# Minibinder design against FliJ

The target is the flagellar FliJ protein from Hirschia.

Target sequence: MKSLPTLIKLAQRNIDMIAVEIAKSQAHIEELRMKKASGQAKMDVEQAMAEDELDLNMLGSMPAYIARQKWENERIEAKIAEIEQSISHVRERLILAYQEKSKLENLEAKYDFRAKQDLNTKEQAQLDEAALTRRA

Starting binder sequence: MSDEERIDRLEARLRESSGGTFTIASFIIIFAQEMKAEGDDDPETVEEVIIIAREVADDDADEVIRRIREIFS

Predicted structure:
Amino acid sequence: MKSLPTLIKLAQRNIDMIAVEIAKSQAHIEELRMKKASGQAKMDVEQAMAEDELDLNMLGSMPAYIARQKWENERIEAKIAEIEQSISHVRERLILAYQEKSKLENLEAKYDFRAKQDLNTKEQAQLDEAALTRRA
Amino acid sequence: MSDEERIDRLEARLRESSGGTFTIASFIIIFAQEMKAEGDDDPETVEEVIIIAREVADDDADEVIRRIREIFS
Repeated sequence: MKSLPTLIKLAQRNIDMIAVEIAKSQAHIEELRMKKASGQAKMDVEQAMAEDELDLNMLGSMPAYIARQKWENERIEAKIAEIEQSISHVRERLILAYQEKSKLENLEAKYDFRAKQDLNTKEQAQLDEAALTRRA
Repeated sequence: MSDEERIDRLEARLRESSGGTFTIASFIIIFAQEMKAEGDDDPETVEEVIIIAREVADDDADEVIRRIREIFS
């Protein structure tokens, strides 16, 4: 079966493609998590400074700044959740892709075994024919 | 053409269609289309692809085999 090795390699390429998609999405999530963490750290520092200094200008503008940062964090969290749900569907595709490759591999093993059996039968028939010819 | 060049072209076709979501039936049909395009359509090759479809395409086998015969007709 000359076609099976090519199809098995194609099935593996499909698996690799799906794995790359997952890795890219995970990297995107990590970038978003770092962006959120950086924004939170900056907000914590500025809030602590405003409370310690009791600066009226700083205190007056702080509620709008905090509300803006909370809104931005909520947007980042919503994006992360969207990507995580997409990854869940891609992982299901990966499981199916492994199952499809396995079907092709099992078929290849079946035909390799059949080919070995056919060769053994042919070799035995040739040996039997040679033995019969010798008796003549 | 080397087997790796054939695989690279088949992979490119996977990337172009529907975002890389394929069943085994899709693999067999894309493979048959590429074999026809390359002129590797001798009766033994066609029979091999039909046998593979019969053995691995499960519920889709009859439709996939019909598509293979159309491709190589």

All structures and binding effects here are computed estimates that still need experimental confirmation.

## Step 1: L10I+T21S+F27D

Relative to the starting design, L10I+T21S+F27D makes the predicted interaction neither stronger nor weaker. In binder helix 2, F27 lies against target L10, A11 and N14. D27 keeps the L10 contact and hydrogen-bonds to N14, which may offset the loss of the ring. Binder I10 still meets target L10, and S21 only grazes target R93. The start remains the current lead.

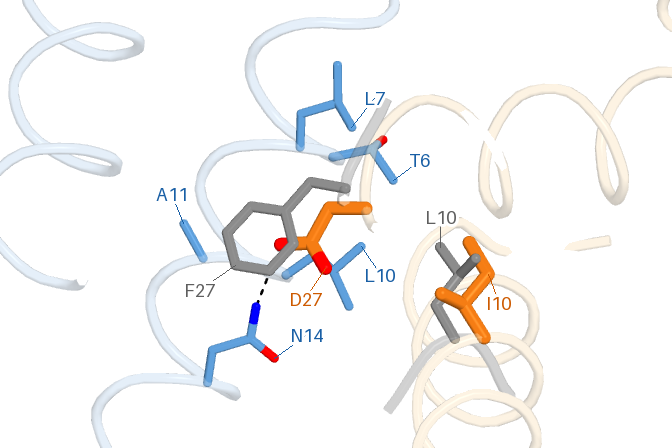
F27D and L10I near target L10, A11 and N14, with old side chains gray, new ones orange and target residues blue. Dashes in these pictures mark polar contacts in a single prediction; the description keeps to bonds found in a majority of the models.

## Step 2: E4N+E11T+F27E

Were the binder to take on E4N+E11T+F27E, the predicted result would be a large loss of binding. The variant cannot be placed reliably on the target, so its contacts are unknown. E4 and E11 in binder helix 1 both form salt bridges with target R13, and removing both charges is a plausible cause, though F27E may contribute.

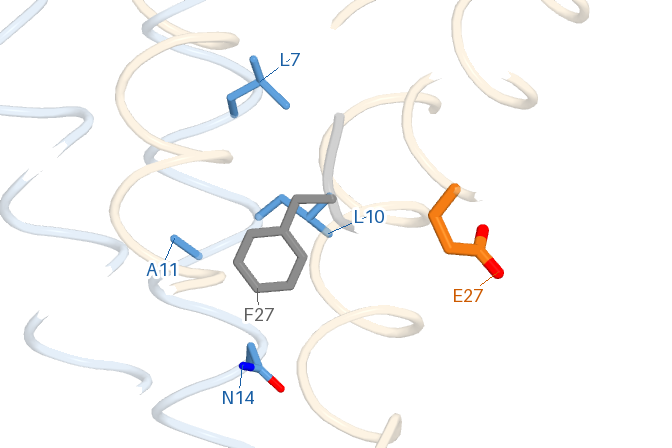
F27E, overlaid on the earlier design's pose, with target L7, L10, A11 and N14.

## Step 3: I24Y+F27T

Versus the current lead, I24Y+F27T is predicted to bind about equally well. I24 in binder helix 2 rests against target E100, K103 and L104, whereas the bulkier Y24 only brushes E100. T27 retains just target L10. Binder I51 gains target Y111, but the contacts do not fully explain the tolerance. The lead is unchanged.

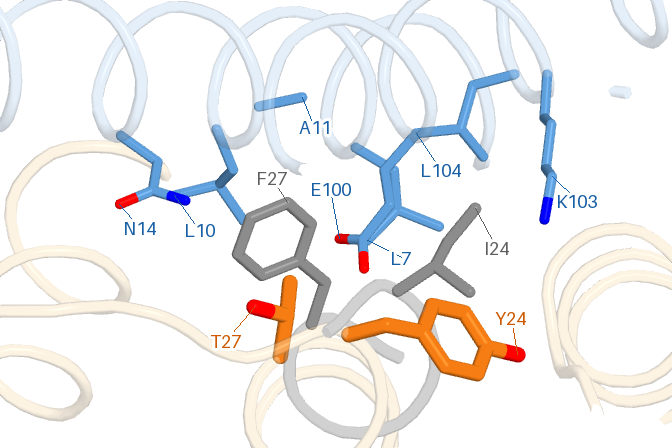
F27T and I24Y with target L10, A11, N14, E100, K103 and L104.

## Step 4: E48D+E55Q

With E48D+E55Q, the binder is expected to hold the target much as before. Both positions sit in binder helix 3. The shorter D48 keeps target M1 but loses the hydrogen bonds to target S3 and the K2 backbone. Q55 stays against target L107 and replaces the salt bridge to K110 with a hydrogen bond, so neither acid seems essential in its original form. The pair is not kept.

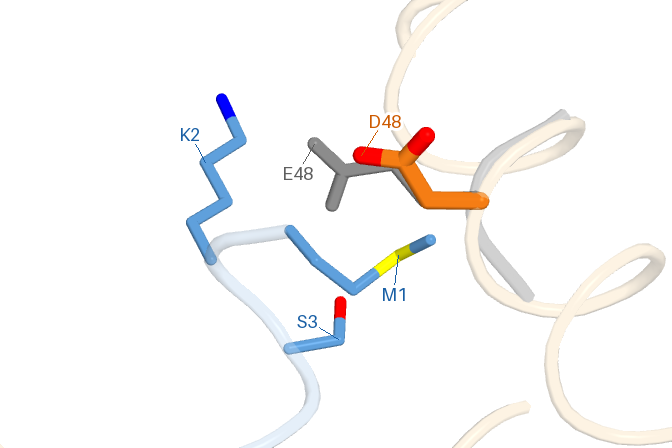
E48D beside target M1, K2 and S3.

## Step 5: I7A+G20Q

If I7A+G20Q is tested, it should come out level with the current lead, according to the prediction. Trimming I7 in binder helix 1 keeps its contact with target K9 but gives up R13. Loop residue Q20 loses the backbone hydrogen bond that G20 makes to target R93. New contacts from binder D3 and R6 to target T6 may compensate. The lead stands.

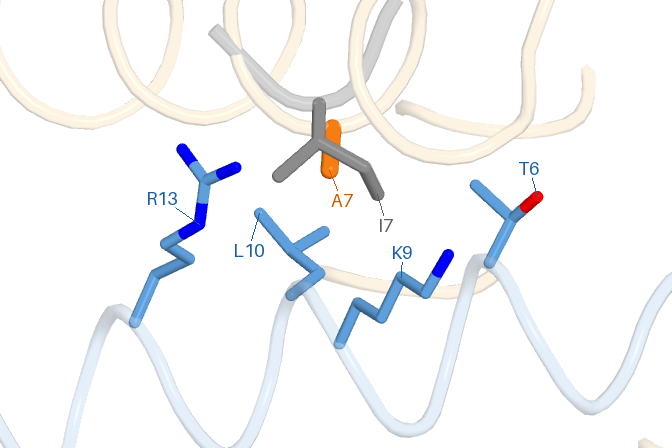
I7A with target T6, K9, L10 and R13.

## Step 6: F22Q+V56A

F22Q+V56A is likely an improvement in predicted binding, and it becomes the current lead. Binder loop residue F22 hardly reaches target N14, while Q22 settles against it, a reasonable polar pairing. In helix 3, V56 lies against target L104 and L107, which A56 touches only lightly.

Binder E55 gains packing and a hydrogen bond with target Y111, and binder L14 gains target N14. The smaller alanine may let helix 3 seat differently, but neither mutation is tested alone.

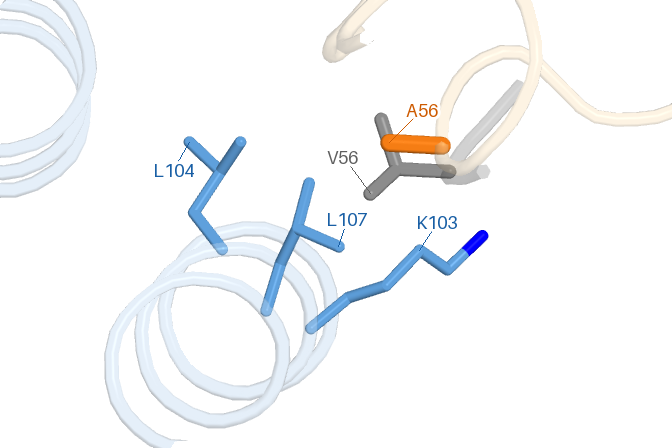
V56A facing target K103, L104 and L107.

## Step 7: T23N+E48Y

Relative to the current lead, T23N+E48Y leaves the modelled interaction about as strong. Binder loop position 23 skims target E100 with either side chain. Y48 gives up the hold that E48 has on target M1, K2 and S3, again suggesting that these contacts at the chain's end are dispensable. Neither mutation is carried forward.

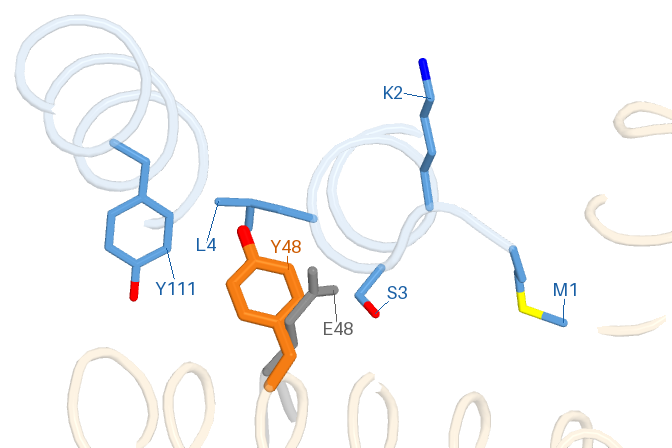
E48Y near target M1, K2, S3, L4 and Y111.

## Step 8: E4T+L14Y+R15Y

Adding E4T+L14Y+R15Y would, by prediction, bring a loss of binding. T4 cannot form the salt bridge to target R13. Further along binder helix 1, L14 covers target N14 and M17 and R15 lies against M17, but the tyrosines make only glancing contact. The rigid rings may fit less well than the aliphatic chains, although the lost charge could also explain the decline.

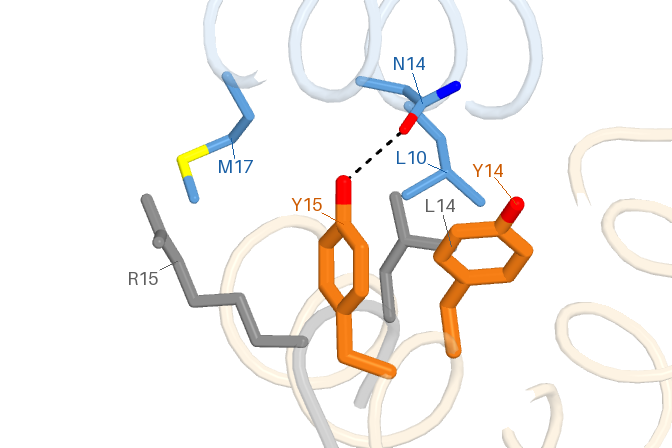
L14Y and R15Y with target L10, N14 and M17.

## Step 9: I24M+E55W+D58K

Versus the current lead, I24M+E55W+D58K is predicted to bind worse. M24 loses target K103 and the backbone hydrogen bond to target E100. W55 spreads over target N106, L107 and K110 and hydrogen-bonds to the K103 backbone, but forfeits the K110 salt bridge and the Y111 contacts. In the binder loop, K58 ends the salt bridge to target K103. Stripping acids from beside these lysines probably costs more than the tryptophan returns.

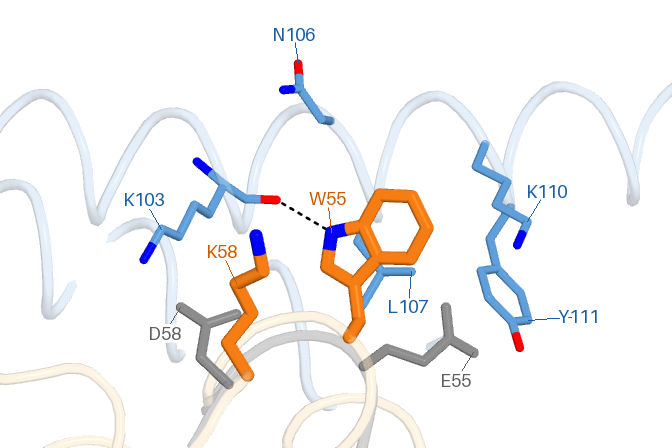
E55W and D58K with target K103, N106, L107, K110 and Y111.

## Step 10: E11Q+R15L+F31Y

With E11Q+R15L+F31Y, the binder may well bind just as before in the model. Q11 trades the salt bridge to target R13 for a hydrogen bond, and L15 preserves the contact with target M17. In binder helix 2, Y31 covers target S3, T6 and L7 as F31 does, while its hydroxyl can account for a new hydrogen bond to S3. The lead stays as it is.

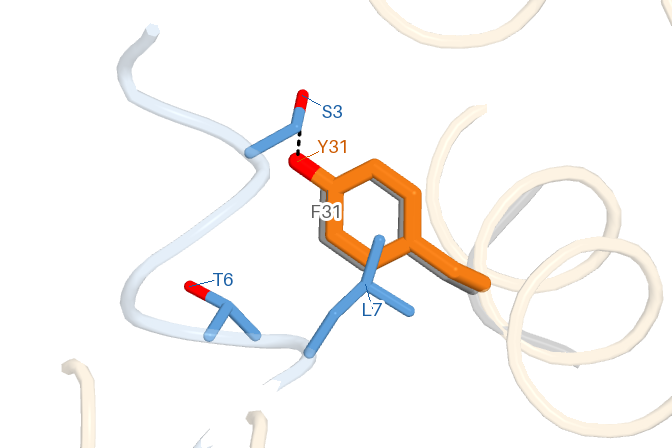
F31Y against target S3, T6 and L7.

## Step 11: I7L+L14E+I28L

When I7L+L14E+I28L is modelled, it comes out level with the current lead. L7 in the binder keeps target K9 and R13 and exchanges T6 for L10. E14 loses the close fit to target N14 and M17. Binder L28 sits more firmly against target L7 than I28 does, and binder D3 gains a salt bridge to target K9, so gains and losses may cancel. The set is not adopted.

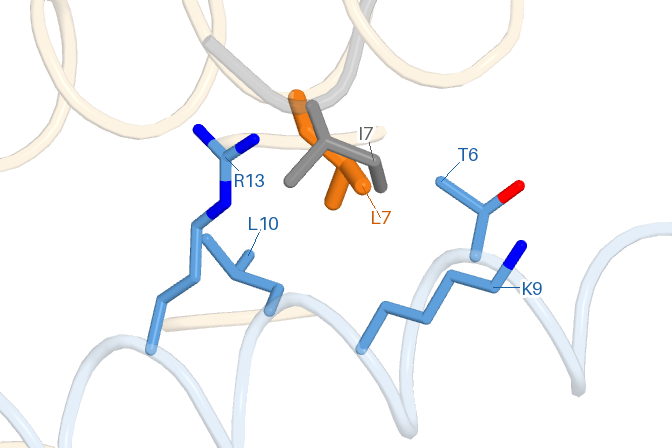
I7L with target T6, K9, L10 and R13.

## Step 12: L10R+E11G+R15D

L10R+E11G+R15D is likely a major setback for predicted binding. Binder R10 still meets target L10 but brings a charge to a nonpolar contact. G11 has no side chain to pair with target R13, and glycine tends to destabilize helices. D15 forms its own salt bridge to R13, yet binder E4 and I7 lose that residue, suggesting that helix 1 sits less well overall.

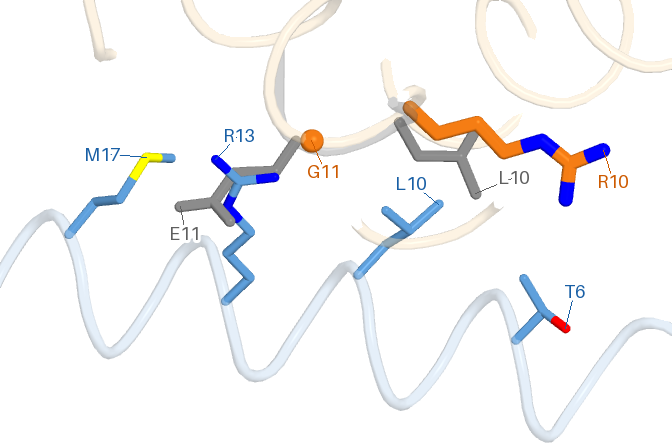
E11G and L10R with target T6, L10, R13 and M17.

## Step 13: F27N+I52A

Relative to the current lead, F27N+I52A makes the predicted interaction much weaker. I52 in binder helix 3 fills a largely hydrophobic patch of target M1, S3, L4, L7 and L107, which alanine can scarcely reach. N27 keeps only target L10, and binder L14 and R15 lose target M17. Since D27 and T27 are tolerated in the starting design, I52A is the likelier cause, though it is not isolated.

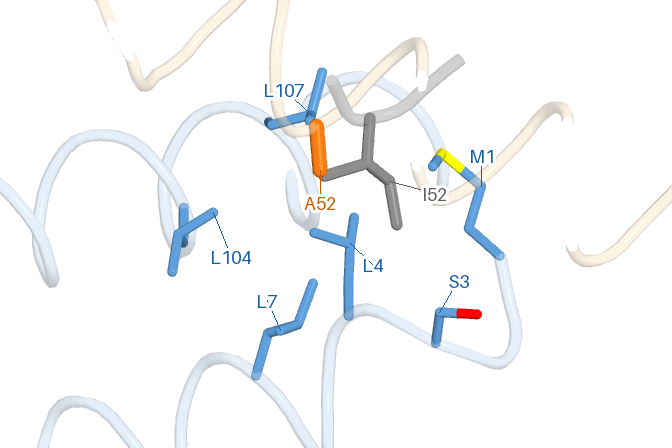
I52A amid target M1, S3, L4, L7, L104 and L107.

## Step 14: E11Q+E48M

Were the binder to take on E11Q+E48M, the computed result would be a loss of binding. Q11 again hydrogen-bonds to target R13. M48 leaves target M1, K2 and S3 for L4 and Y111, while binder L14 loses target N14 and M17. Steps 7 and 10 tolerate Y48 and Q11, so a rearrangement specific to methionine, or to this combination, may be responsible.

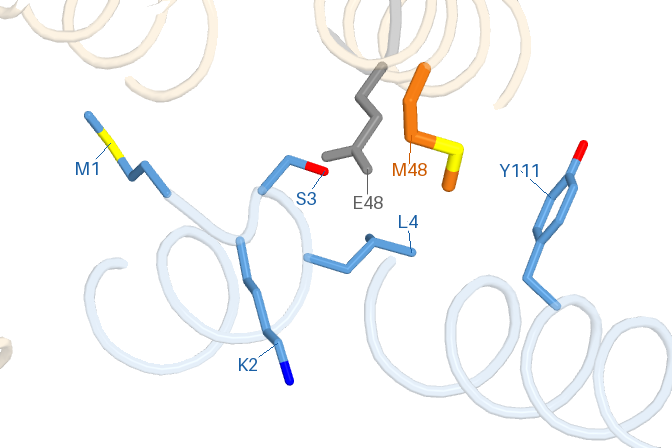
E48M with target M1, K2, S3, L4 and Y111.

## Step 15: F27L+I30S+D58N

Versus the current lead, F27L+I30S+D58N is expected to bind worse. L27 retains target L10 and A11 but not N14, and S30 loses the light contact that I30 has with target L10. Neutral N58 cannot form the salt bridge to target K103. Thinner packing from binder helix 2 and the missing charge could both contribute.

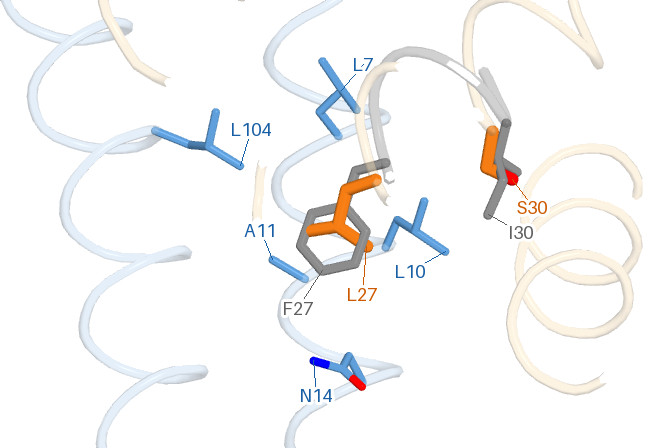
F27L and I30S with target L7, L10, A11, N14 and L104.

## Step 16: L14H+Q22L+D58W

With L14H+Q22L+D58W, the binder is predicted to bind far less avidly. H14 has only a weak hold on target N14 and M17, while binder L22 keeps N14 and adds target I18. W58 makes no lasting target contact. As in steps 9 and 15, losing the salt bridge to target K103 accompanies a decline, though always alongside other mutations.

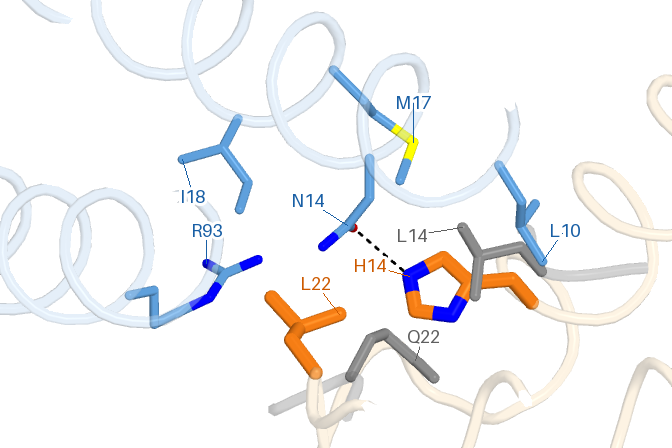
Q22L and L14H with target L10, N14, M17, I18 and R93.

## Step 17: I24V+T45I+I68V

If I24V+T45I+I68V is tested, predictions suggest it should come out ahead of the current lead, and it is carried forward. V24 preserves the contacts with target E100, K103 and L104, including the backbone hydrogen bond to E100. I45 in binder helix 3 just grazes target S3, and V68 in helix 4 stays off the interface.

Binder T23 now rests against target E100, and binder I30 against target L10. The smaller valine may let helix 2 sit closer, but the credit cannot be divided among the mutations.

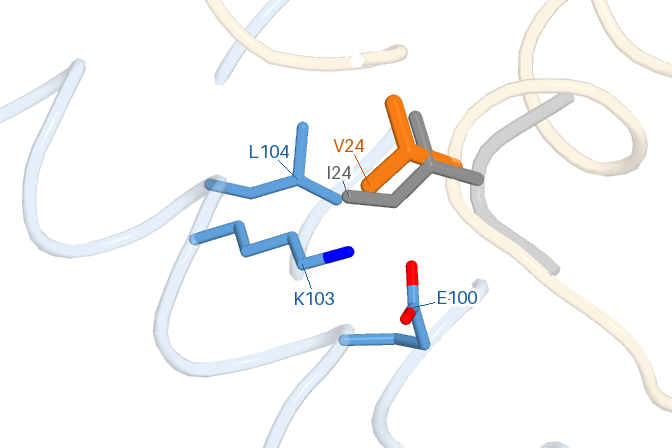
I24V against target E100, K103 and L104.

## Final design and target preferences

The best design carries F22Q+I24V+T45I+V56A+I68V. It is predicted to bind far better than the start, with a confidently modelled interface.

Final binder sequence: MSDEERIDRLEARLRESSGGTQTVASFIIIFAQEMKAEGDDDPEIVEEVIIIAREAADDDADEVIRRVREIFS

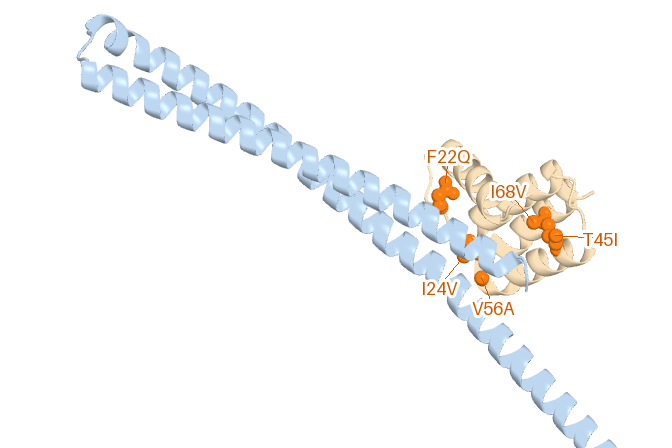
The final complex, with the target pale blue, the binder pale orange and side chains that differ from the start as orange spheres.

The predictions favor a hydrophobic center flanked by acids, although every variant combines mutations and each position's role is inferred. In the center, they favor a sizeable aliphatic residue at binder position 52 against target L4, L7 and L107, and an aromatic at 31 over target S3, T6 and L7. Leucine or isoleucine at binder 10 suits target L10, as does I30. F27 covers target L10, A11 and N14, though aspartate and threonine are tolerated there in the starting design.

At the edges, the predictions favor binder E4, D8 and E11 around target R13, D58 opposite target K103, and glutamate or glutamine at 55 beside target K110. The best design also has binder L14 and Q22 against target N14, and compact V24 and A56 facing target K103 and L104. Binder positions 7 and 20 appear more forgiving.

The changes to avoid are those found in designs with weaker predicted binding: replacing D58, shrinking I52 to alanine, removing the E4 charge, and introducing glycine or threonine at 11, a ring at 14, arginine at 10 or methionine at 48.